Editing a minibinder against a Paenibacillus DUF2262 protein

The binder covered a stretch of beta strands and the loops around them on a DUF2262 domain-containing protein from Paenibacillus. The strands displayed hydrophobic side chains among serines and acidic residues. Beside them lay an aspartate-rich loop and, at another edge, the end of the target chain.

The target sequence was: MNNVEIQDEFWGMIVKDRDIDLYTCRKLLKGEEIEVAFMPDEDDLHEVIEYAKEIFSHLEENDMAFREYAADEVLNHCREYIVEGAVITKEELANRMWIESFSVGSGKSFDLSYNDDGICGNHIIMVFVDEQGEPCGVDIAG

The starting binder, a helical protein of 81 residues, was: LFYLLLLKLIQEVLDSDDDDDDEKLKKVEEAKDEGNELYRKYMKENGNKSDDEEKKEVIRRPFRRFYIFLHPIKRRIEKRQ

The two are predicted to dock like this:
Amino acid sequence: MNNVEIQDEFWGMIVKDRDIDLYTCRKLLKGEEIEVAFMPDEDDLHEVIEYAKEIFSHLEENDMAFREYAADEVLNHCREYIVEGAVITKEELANRMWIESFSVGSGKSFDLSYNDDGICGNHIIMVFVDEQGEPCGVDIAG
Amino acid sequence: LFYLLLLKLIQEVLDSDDDDDDEKLKKVEEAKDEGNELYRKYMKENGNKSDDEEKKEVIRRPFRRFYIFLHPIKRRIEKRQ
């Protein structure tokens, strides 16, 4: 039996992936359900799920700032991914994006996965956030 | 089938633990590139034929997990340099 389920007061039910060292749950962020992923690697899983609460709080307060960062990066460095004929501002892209998941690993850095609302061809806009809580990169996955 | 192909790519990266940092970074980038190609293929053939977000999510979720699993490996290698 490879399935592991962990009940947490804050995160609810956390389930281990059958095949890889990845734990997930569902959580409401501003009324929208997202996936949260925990990747303990060398850390104790319980330590990861605890400090992920601080990250979640930070994300609740700063989601738009992360979306603005991502939109700016896309428009400046990834414009070739924007569907042909689309004329979109940073503000429009930032407002149309929505978070699908965030993932937390060892070291307190985290990654955000955004839906592009089709503006970038149904790719996933990834935002990388460093250990200080500052966005430090964007990638278009897909 | 899509998920199994992604797992294969992940395993190839995990099997490279004995390689030096430059070679491991190369394998992570190769896995990411192959995953991107598979995603685009499956989205074109299955996701783009439907406005149903749940049908798109069947492809997006395993791909998102694949990508978020690989990135910390790259980050750890880059920090050592």

Its third helix lay across the strands, its first reached the acidic loop, and its second sat by the target's C-terminus. Every structure, and every verdict on whether binding rose, fell or held, came from computation rather than measurement. At each step a script applied several edits to the best design so far, the incumbent.

The first step made I10->A, Y39->N and K56->R. I10 had rested on target I20, Y39 had hydrogen-bonded to the backbone of target N122 while lying against G142, and K56 had grazed that same N122. The variant was a poorer predicted binder. The alanine had no lasting contact and the asparagine only brushed target G142, so the smaller side chains probably fell short of the surface.

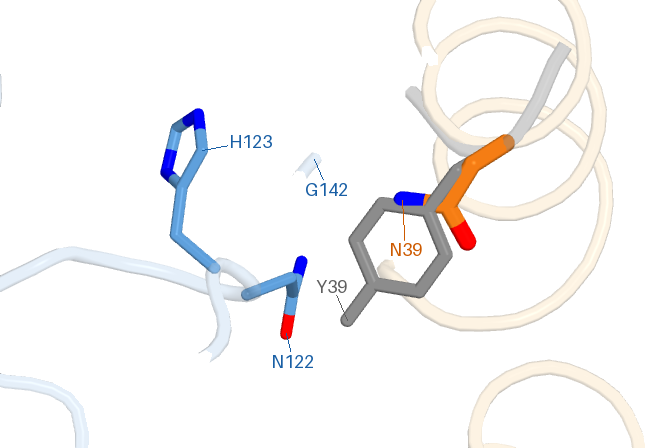
Y39->N is shown near target N122, H123 and G142, with the old side chain gray, the new one orange and target residues blue. In every panel, a dashed line is a polar contact in that particular model; the discussion ignores those that don't recur across predictions.

Step two tried R65->K, F69->N and K79->Y. On the target, R65 had formed salt bridges with D17 and E35 and touched L22, F69 had covered I20, and K79 had paired with E131. This too gave a poorer predicted binder. The new lysine kept target D17 and L22 but missed E35, while the asparagine and tyrosine made little contact. Lost charge pairing and hydrophobic cover may both have contributed.

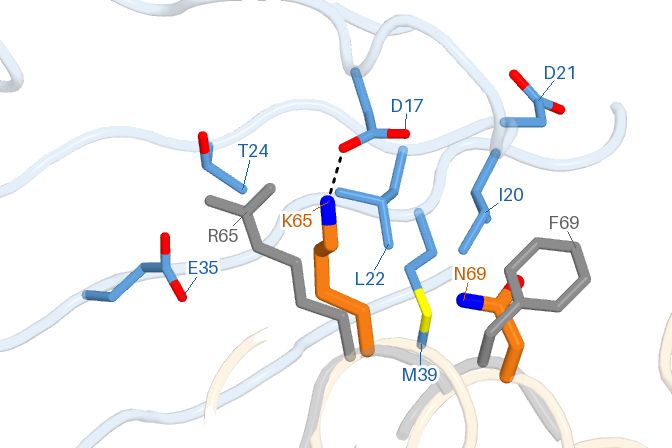
R65->K and F69->N appear with target D17, I20, L22, E35 and M39.

In step three came K32->F, R61->I and R65->E. K32 had paired with target D139, R61 had sat near the like-charged target R26, and R65 had bridged target D17 and E35. The result was a far poorer predicted binder. It could not be placed reliably on the target, though putting a glutamate between acidic residues is a plausible cause.

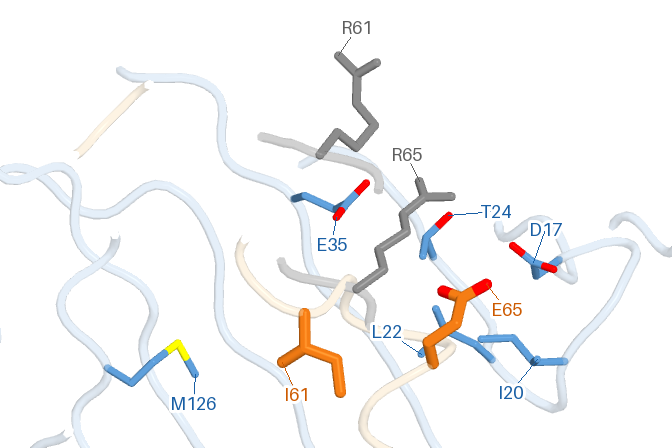
R65->E and R61->I are laid onto the earlier design's pose, near target D17, L22, T24 and E35.

Step four combined Y3->Q, I10->L and N36->T. Y3 had hydrogen-bonded to target D17 and D19, I10 had met target I20, and N36 had bonded to the backbone of target G142. A far poorer predicted binder emerged. With no trustworthy placement, there were no new contacts to explain it.

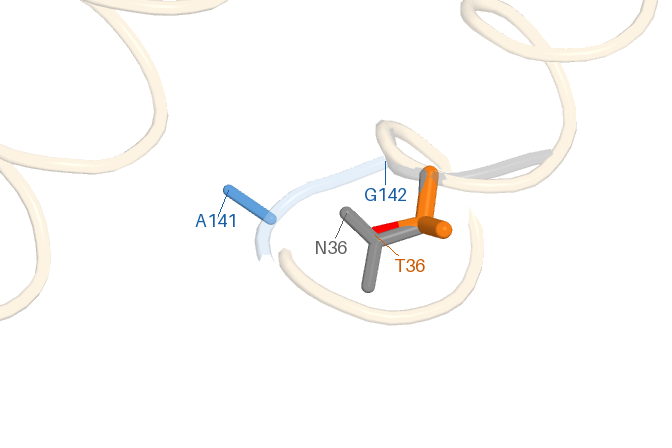
N36->T is superimposed on the earlier design's pose beside target A141 and G142.

The fifth step made Y3->H, R60->F, R65->N and H71->M. Y3 and R65 had held the acidic partners just described. R60 had paired with target E100, bonded to the N122 backbone and leaned on I124, and H71 had touched target F128. This was a far poorer predicted binder, and it docked differently, with the phenylalanine at target D41 and the asparagine near D111, M126 and F128. The arginines may have helped set the original orientation.

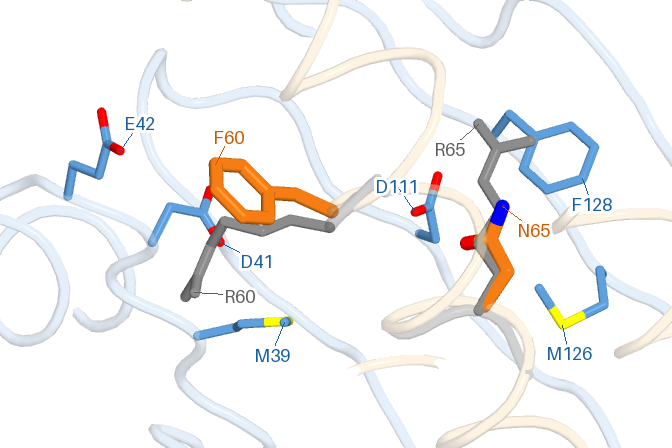
R60->F and R65->N are drawn with target D41, D111, M126 and F128, the old binder laid onto the new pose.

Step six brought Y39->W, F63->Y, F69->L and R75->H. On the target, Y39 had engaged N122 and G142, F63 had covered I124, A141 and G142, F69 had met I20, and R75 had bonded to S109 and paired with D111. Together the edits made a far poorer predicted binder. The first three replacements stayed in contact, although the tyrosine left target I124, whereas the histidine only grazed target E131. The lost salt bridge was one suspect.

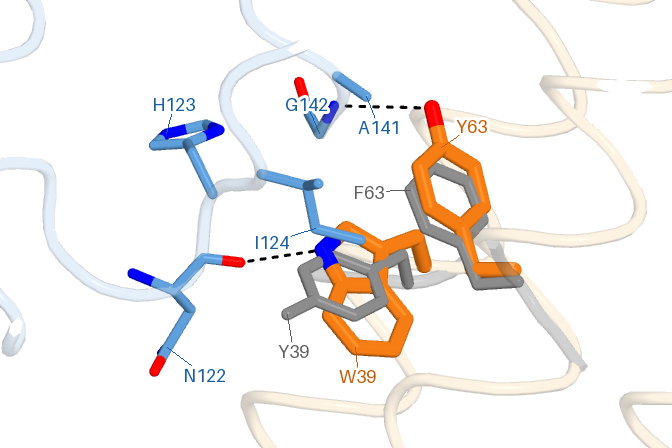
F63->Y and Y39->W are seen beside target N122, I124, A141 and G142.

The seventh step tried N48->A, E53->D, F69->E and R76->A. N48 and E53 had only skimmed target N122 and N115, respectively, while F69 had rested on target I20 and R76 had paired with target D41. The variant was a comparable predicted binder, and the incumbent stayed. None of the new residues held a steady contact, but the binder shifted, bringing Y3 onto target I20 and R61 into a salt bridge with target D17. The old contacts seemed dispensable, or the shift made up for them.

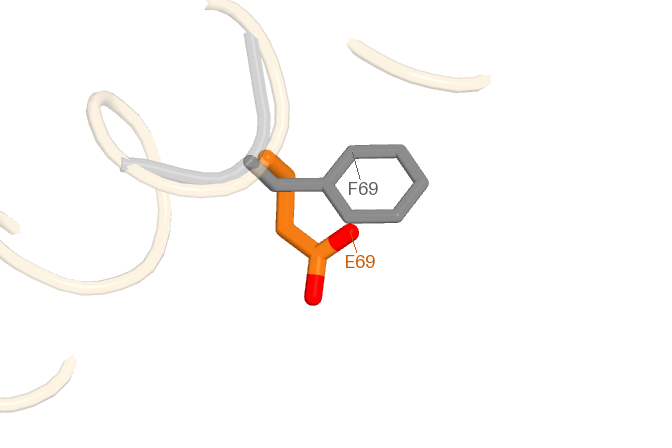
F69->E is shown with the old binder laid onto the new pose and no target residue near enough to draw.

Step eight made K56->R, R64->Q and R76->F. K56 had brushed target N122 and R76 had paired with target D41. R64 had bridged target E35 and E100, bonded to S101 and lain against S113 and I124. The design came out a poorer predicted binder. Glutamine kept target I124 and hydrogen-bonded to E100 and S113, while the phenylalanine hardly reached D41. A neutral amide may have repaid too little of the cost of burying a polar group.

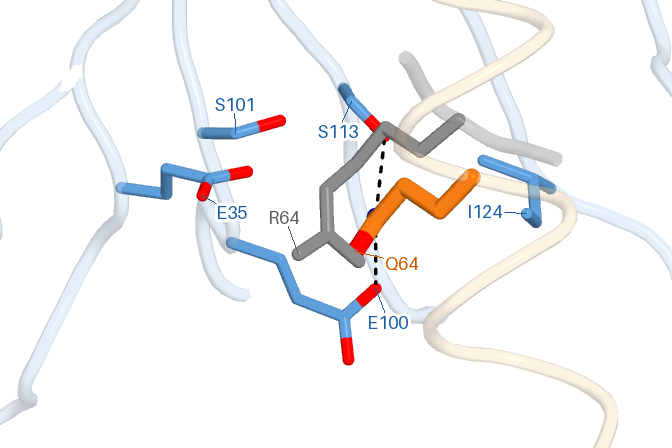
R64->Q sits among target E35, E100, S101, S113 and I124.

Next, step nine applied R60->H, F63->L, Y67->R and H71->V. On the target, R60 had held E100, N122 and I124, F63 had covered I124, A141 and G142, Y67 had lain on M126 and A141 while bonding to D139, and H71 had met F128. The outcome was a far poorer predicted binder with no dependable placement. A charge over the hydrophobic patch and the loss of R60 were both possible reasons.

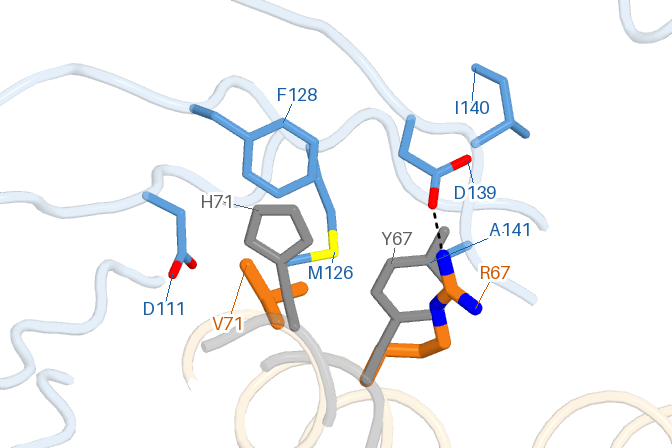
Y67->R and H71->V are drawn near target D111, M126, F128, D139 and A141.

Step ten combined F63->L, R64->I and P72->H. F63 had covered target I124, A141 and G142, R64 had bridged target E35 and E100 above the strands, and P72 had touched target M39. This was a better predicted binder and became the incumbent. The leucine kept target I124 and A141, the isoleucine settled on target S113 and I124, and the histidine reached target M39 and D41. Hydrophobic packing may have served position 64 as well as salt bridges had, and removing a proline may have steadied the helix, but no edit could be credited alone. The same leucine had been present in step nine, which pointed to its companions there.

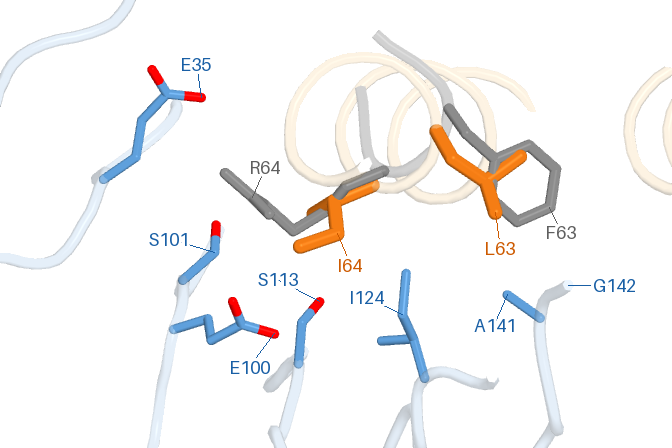
R64->I and F63->L appear with target E35, E100, S113, I124 and A141.

On that background, step eleven made R60->W, H71->K and H72->W. R60 had engaged target E100, N122 and I124, H71 target F128, and H72 target M39 and D41. They yielded a far poorer predicted binder. Both tryptophans found surface to lie on, and the lysine even paired with target D111. W60, however, lacked the arginine's salt bridge and backbone hydrogen bond, suggesting that bulk was no substitute.

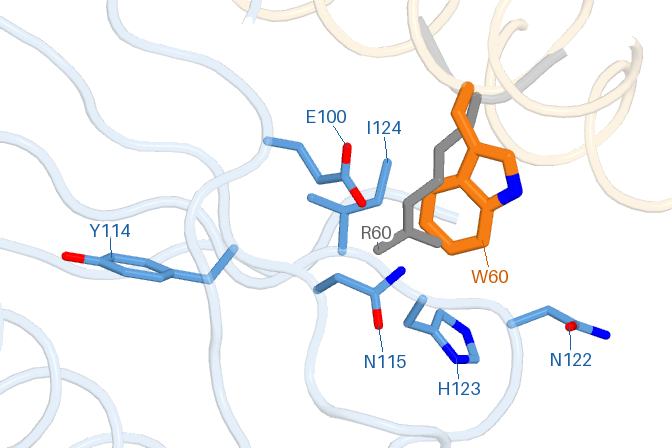
R60->W is shown against target E100, N122, H123 and I124.

Step twelve tried R40->V, L63->R, Y67->F and R76->H. On the target, R40 had bonded to the G142 backbone, L63 had covered I124 and A141, Y67 had covered M126 and A141, and R76 had paired with D41. The variant proved a poorer predicted binder. The valine lost contact, the arginine bonded to the target N122 backbone but left A141, the phenylalanine left target M126, and the histidine touched target D41 without a salt bridge. Thinner cover of the hydrophobic patch may have mattered.

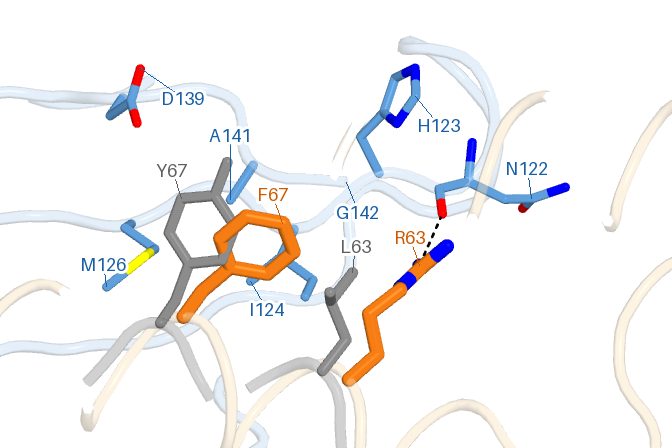
Y67->F and L63->R lie near target N122, I124, M126, A141 and G142.

The thirteenth step made K32->M, R40->I, K56->Q and E57->D. K32 had paired with target D139 and E57 with target R26, R40 had bonded to target G142, and K56 had skimmed target E33 and E100. A poorer predicted binder resulted. None of the replacements kept a steady contact, and new hydrogen bonds from binder Y67 and H71 apparently did not compensate.

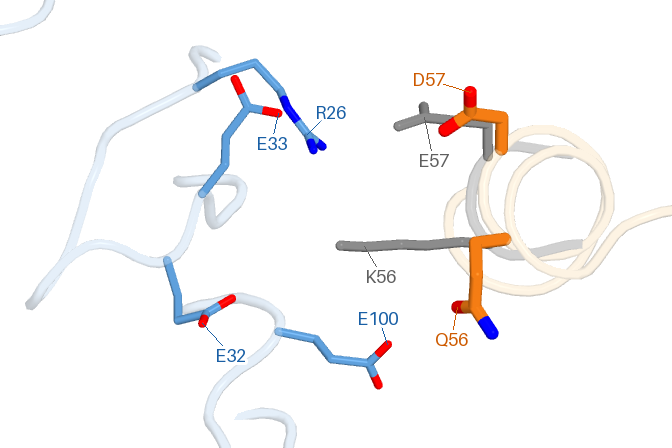
E57->D and K56->Q are drawn with target R26, E32, E33 and E100.

Step fourteen brought R40->Q, G47->E, R61->K and H71->N. R40 had bonded to target G142, and G47, in a loop, had made no stable contact. R61 had pressed against target R26 and E35 while pairing with E33, and H71 had touched target F128. These edits gave a better predicted binder, and all were carried forward. The glutamine hydrogen-bonded to target N122 and lay on G142, the glutamate stayed clear, and the asparagine kept target F128. The lysine remained near target R26 without pressing on it. The new hydrogen bond or less crowding of positive charges could have helped.

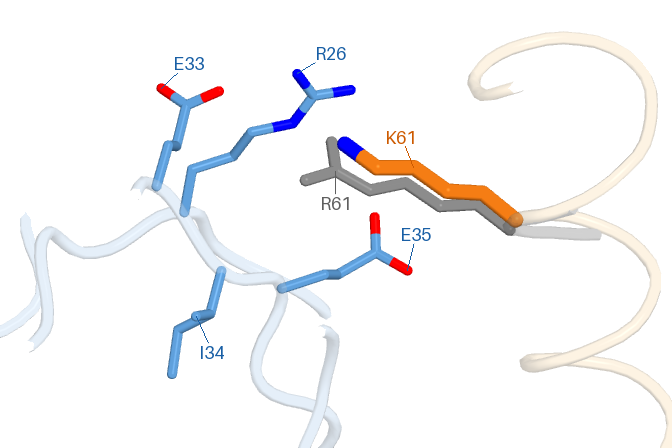
R61->K is seen beside target R26, E33, I34 and E35.

Step fifteen applied E57->Y, I64->Q and R75->N to this new incumbent. E57 had paired with target R26, I64 had rested on target E100 and I124, and R75 had paired with target D111. The design was a far poorer predicted binder and could not be positioned with any certainty. Glutamine at 64 had again accompanied a loss, though the removed charges were an equally plausible cause.

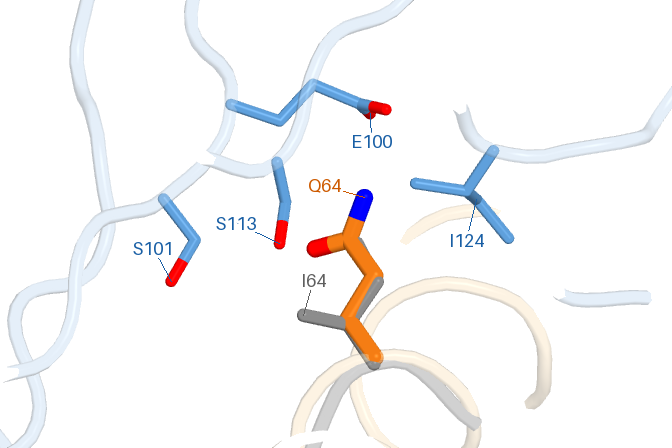
I64->Q is laid onto the earlier design's pose, with target E100, S101, S113 and I124.

In step sixteen the edits were L7->K, N36->M and K61->Y. L7 had lain on target D19 and I20, N36 had bonded to target G142, and K61 had sat near target R26. What came back was a far poorer predicted binder, docked another way, with the lysine at target D139, the methionine at target D19 and the tyrosine at target D41. The old contacts at the edges of the site may have helped keep the helices in register.

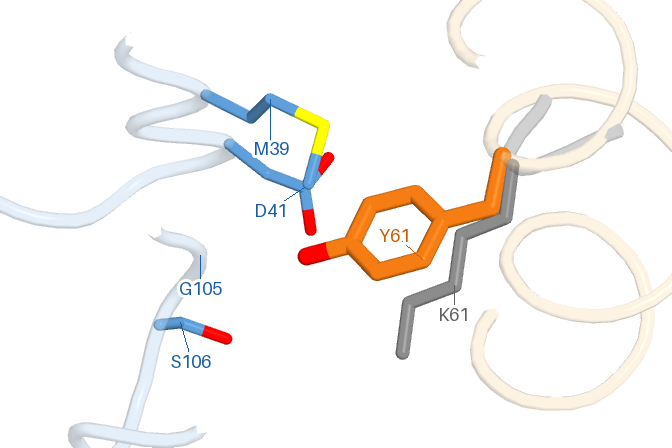
K61->Y appears with target M39, D41, G105 and S106, the old binder laid onto the new pose.

Step seventeen tried N36->L, M43->R and F69->L. N36 had bonded to the target G142 backbone, M43 had touched target N122, and F69 had covered target I20 and D21. This made a far poorer predicted binder. Each replacement still touched much the same area, but L36 could not form the hydrogen bond, and binder Q40 lost its own to target N122. Weakening that polar network was a likely reason.

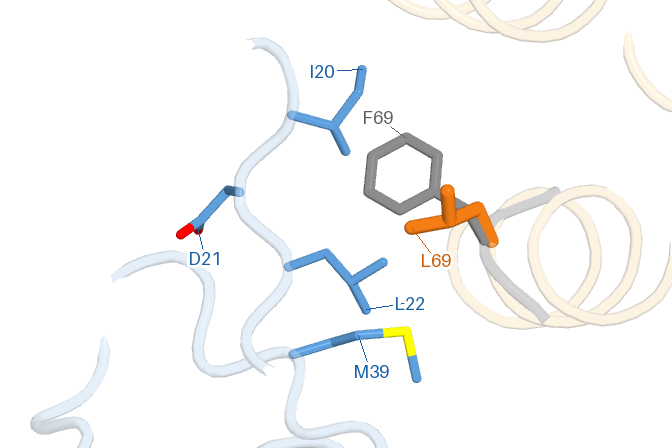
F69->L is drawn against target I20, D21, L22 and M39.

Step eighteen made I10->P, Y39->F and N71->L. I10 had rested on target I20, Y39 had bonded to the target N122 backbone and touched G142, and N71 had met target F128. Against the incumbent, it was a poorer predicted binder. The leucine and phenylalanine kept their packing, but the hydrogen bond went with the tyrosine's hydroxyl. The proline lost target I20 and may also have distorted the first helix.

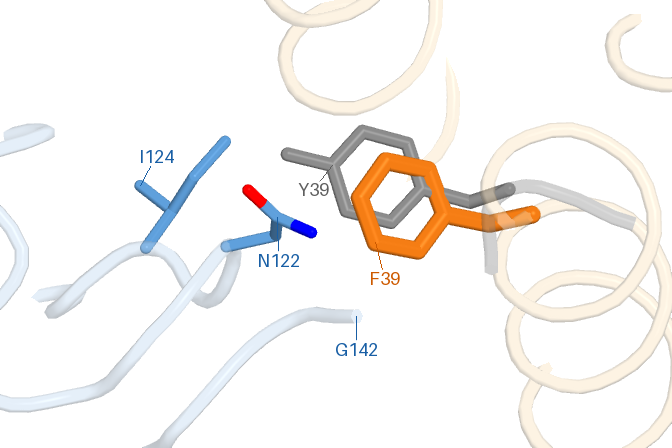
Y39->F is shown with target N122, I124 and G142.

Step nineteen combined L7->F, N36->Q, M43->F and R65->H. On the target, L7 had covered D19 and I20, N36 had bonded to G142, M43 had touched N122, and R65 had lain on L22 and paired with E35. The variant was a far poorer predicted binder. The first three replacements kept their partners, while the histidine offered target E35 a hydrogen bond in place of a salt bridge. Binder K32 and E57 lost their salt bridges too, so the cost may have been spread across the interface.

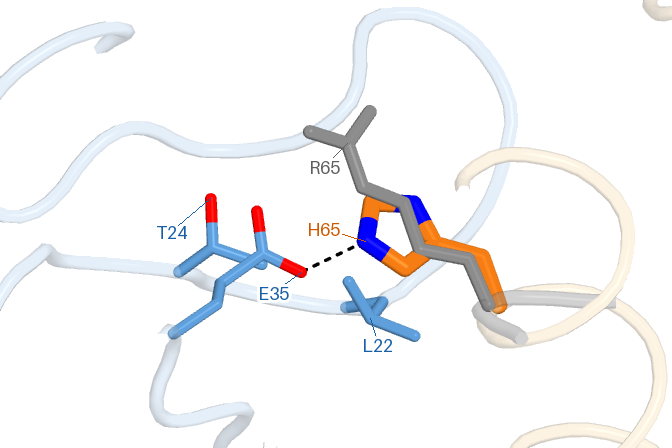
R65->H sits near target L22, T24 and E35.

The best design overall was the incumbent from step fourteen, a far better predicted binder than the start, with a confidently modelled interface. It carried R40->Q, G47->E, R61->K, F63->L, R64->I, H71->N and P72->H.

Its sequence was: LFYLLLLKLIQEVLDSDDDDDDEKLKKVEEAKDEGNELYQKYMKENENKSDDEEKKEVIRKPLIRFYIFLNHIKRRIEKRQ

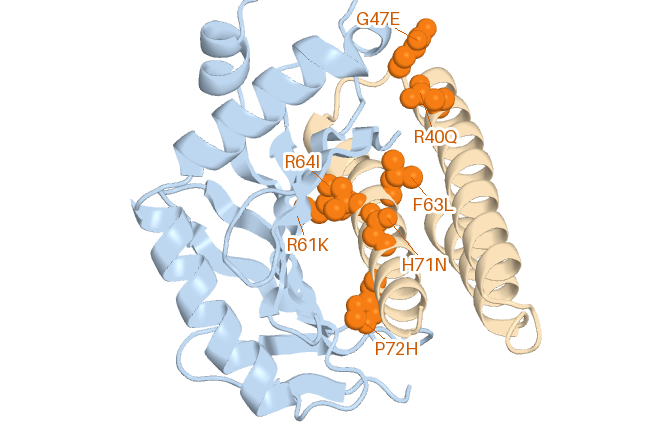
The whole final complex is shown with the target pale blue, the binder pale orange and the side chains that differ from the start as orange spheres.

Because edits always came in groups, the preferences at single positions remained inferences. The predictions favored a third helix with a hydrophobic center, in which L63, I64, Y67 and I68 covered target I124, M126, A141, A37 and M39. Around it they favored long, positive side chains for the acidic surface, with R60 at target E100, R65 at target E35 and R75 at target D111. Every variant that replaced one of those arginines was a poorer predicted binder. The best design also used a histidine at 72 against target M39 and D41, and kept K32 and E57 paired with target D139 and R26.

On the second helix, the predictions favored hydrogen-bonding side chains, N36, Y39 and Q40, facing target N122 and G142. On the first, they favored keeping Y3 bonded to target D17 and the nonpolar L7 and I10 over target I20. Binder positions 48, 53, 69 and 76 tolerated change in one combination. The things to avoid appeared to be glutamine at 64, arginine at 63 or 67, proline within a helix, any replacement tried for N36 or Y39, and shorter or uncharged side chains at 60, 65 and 75.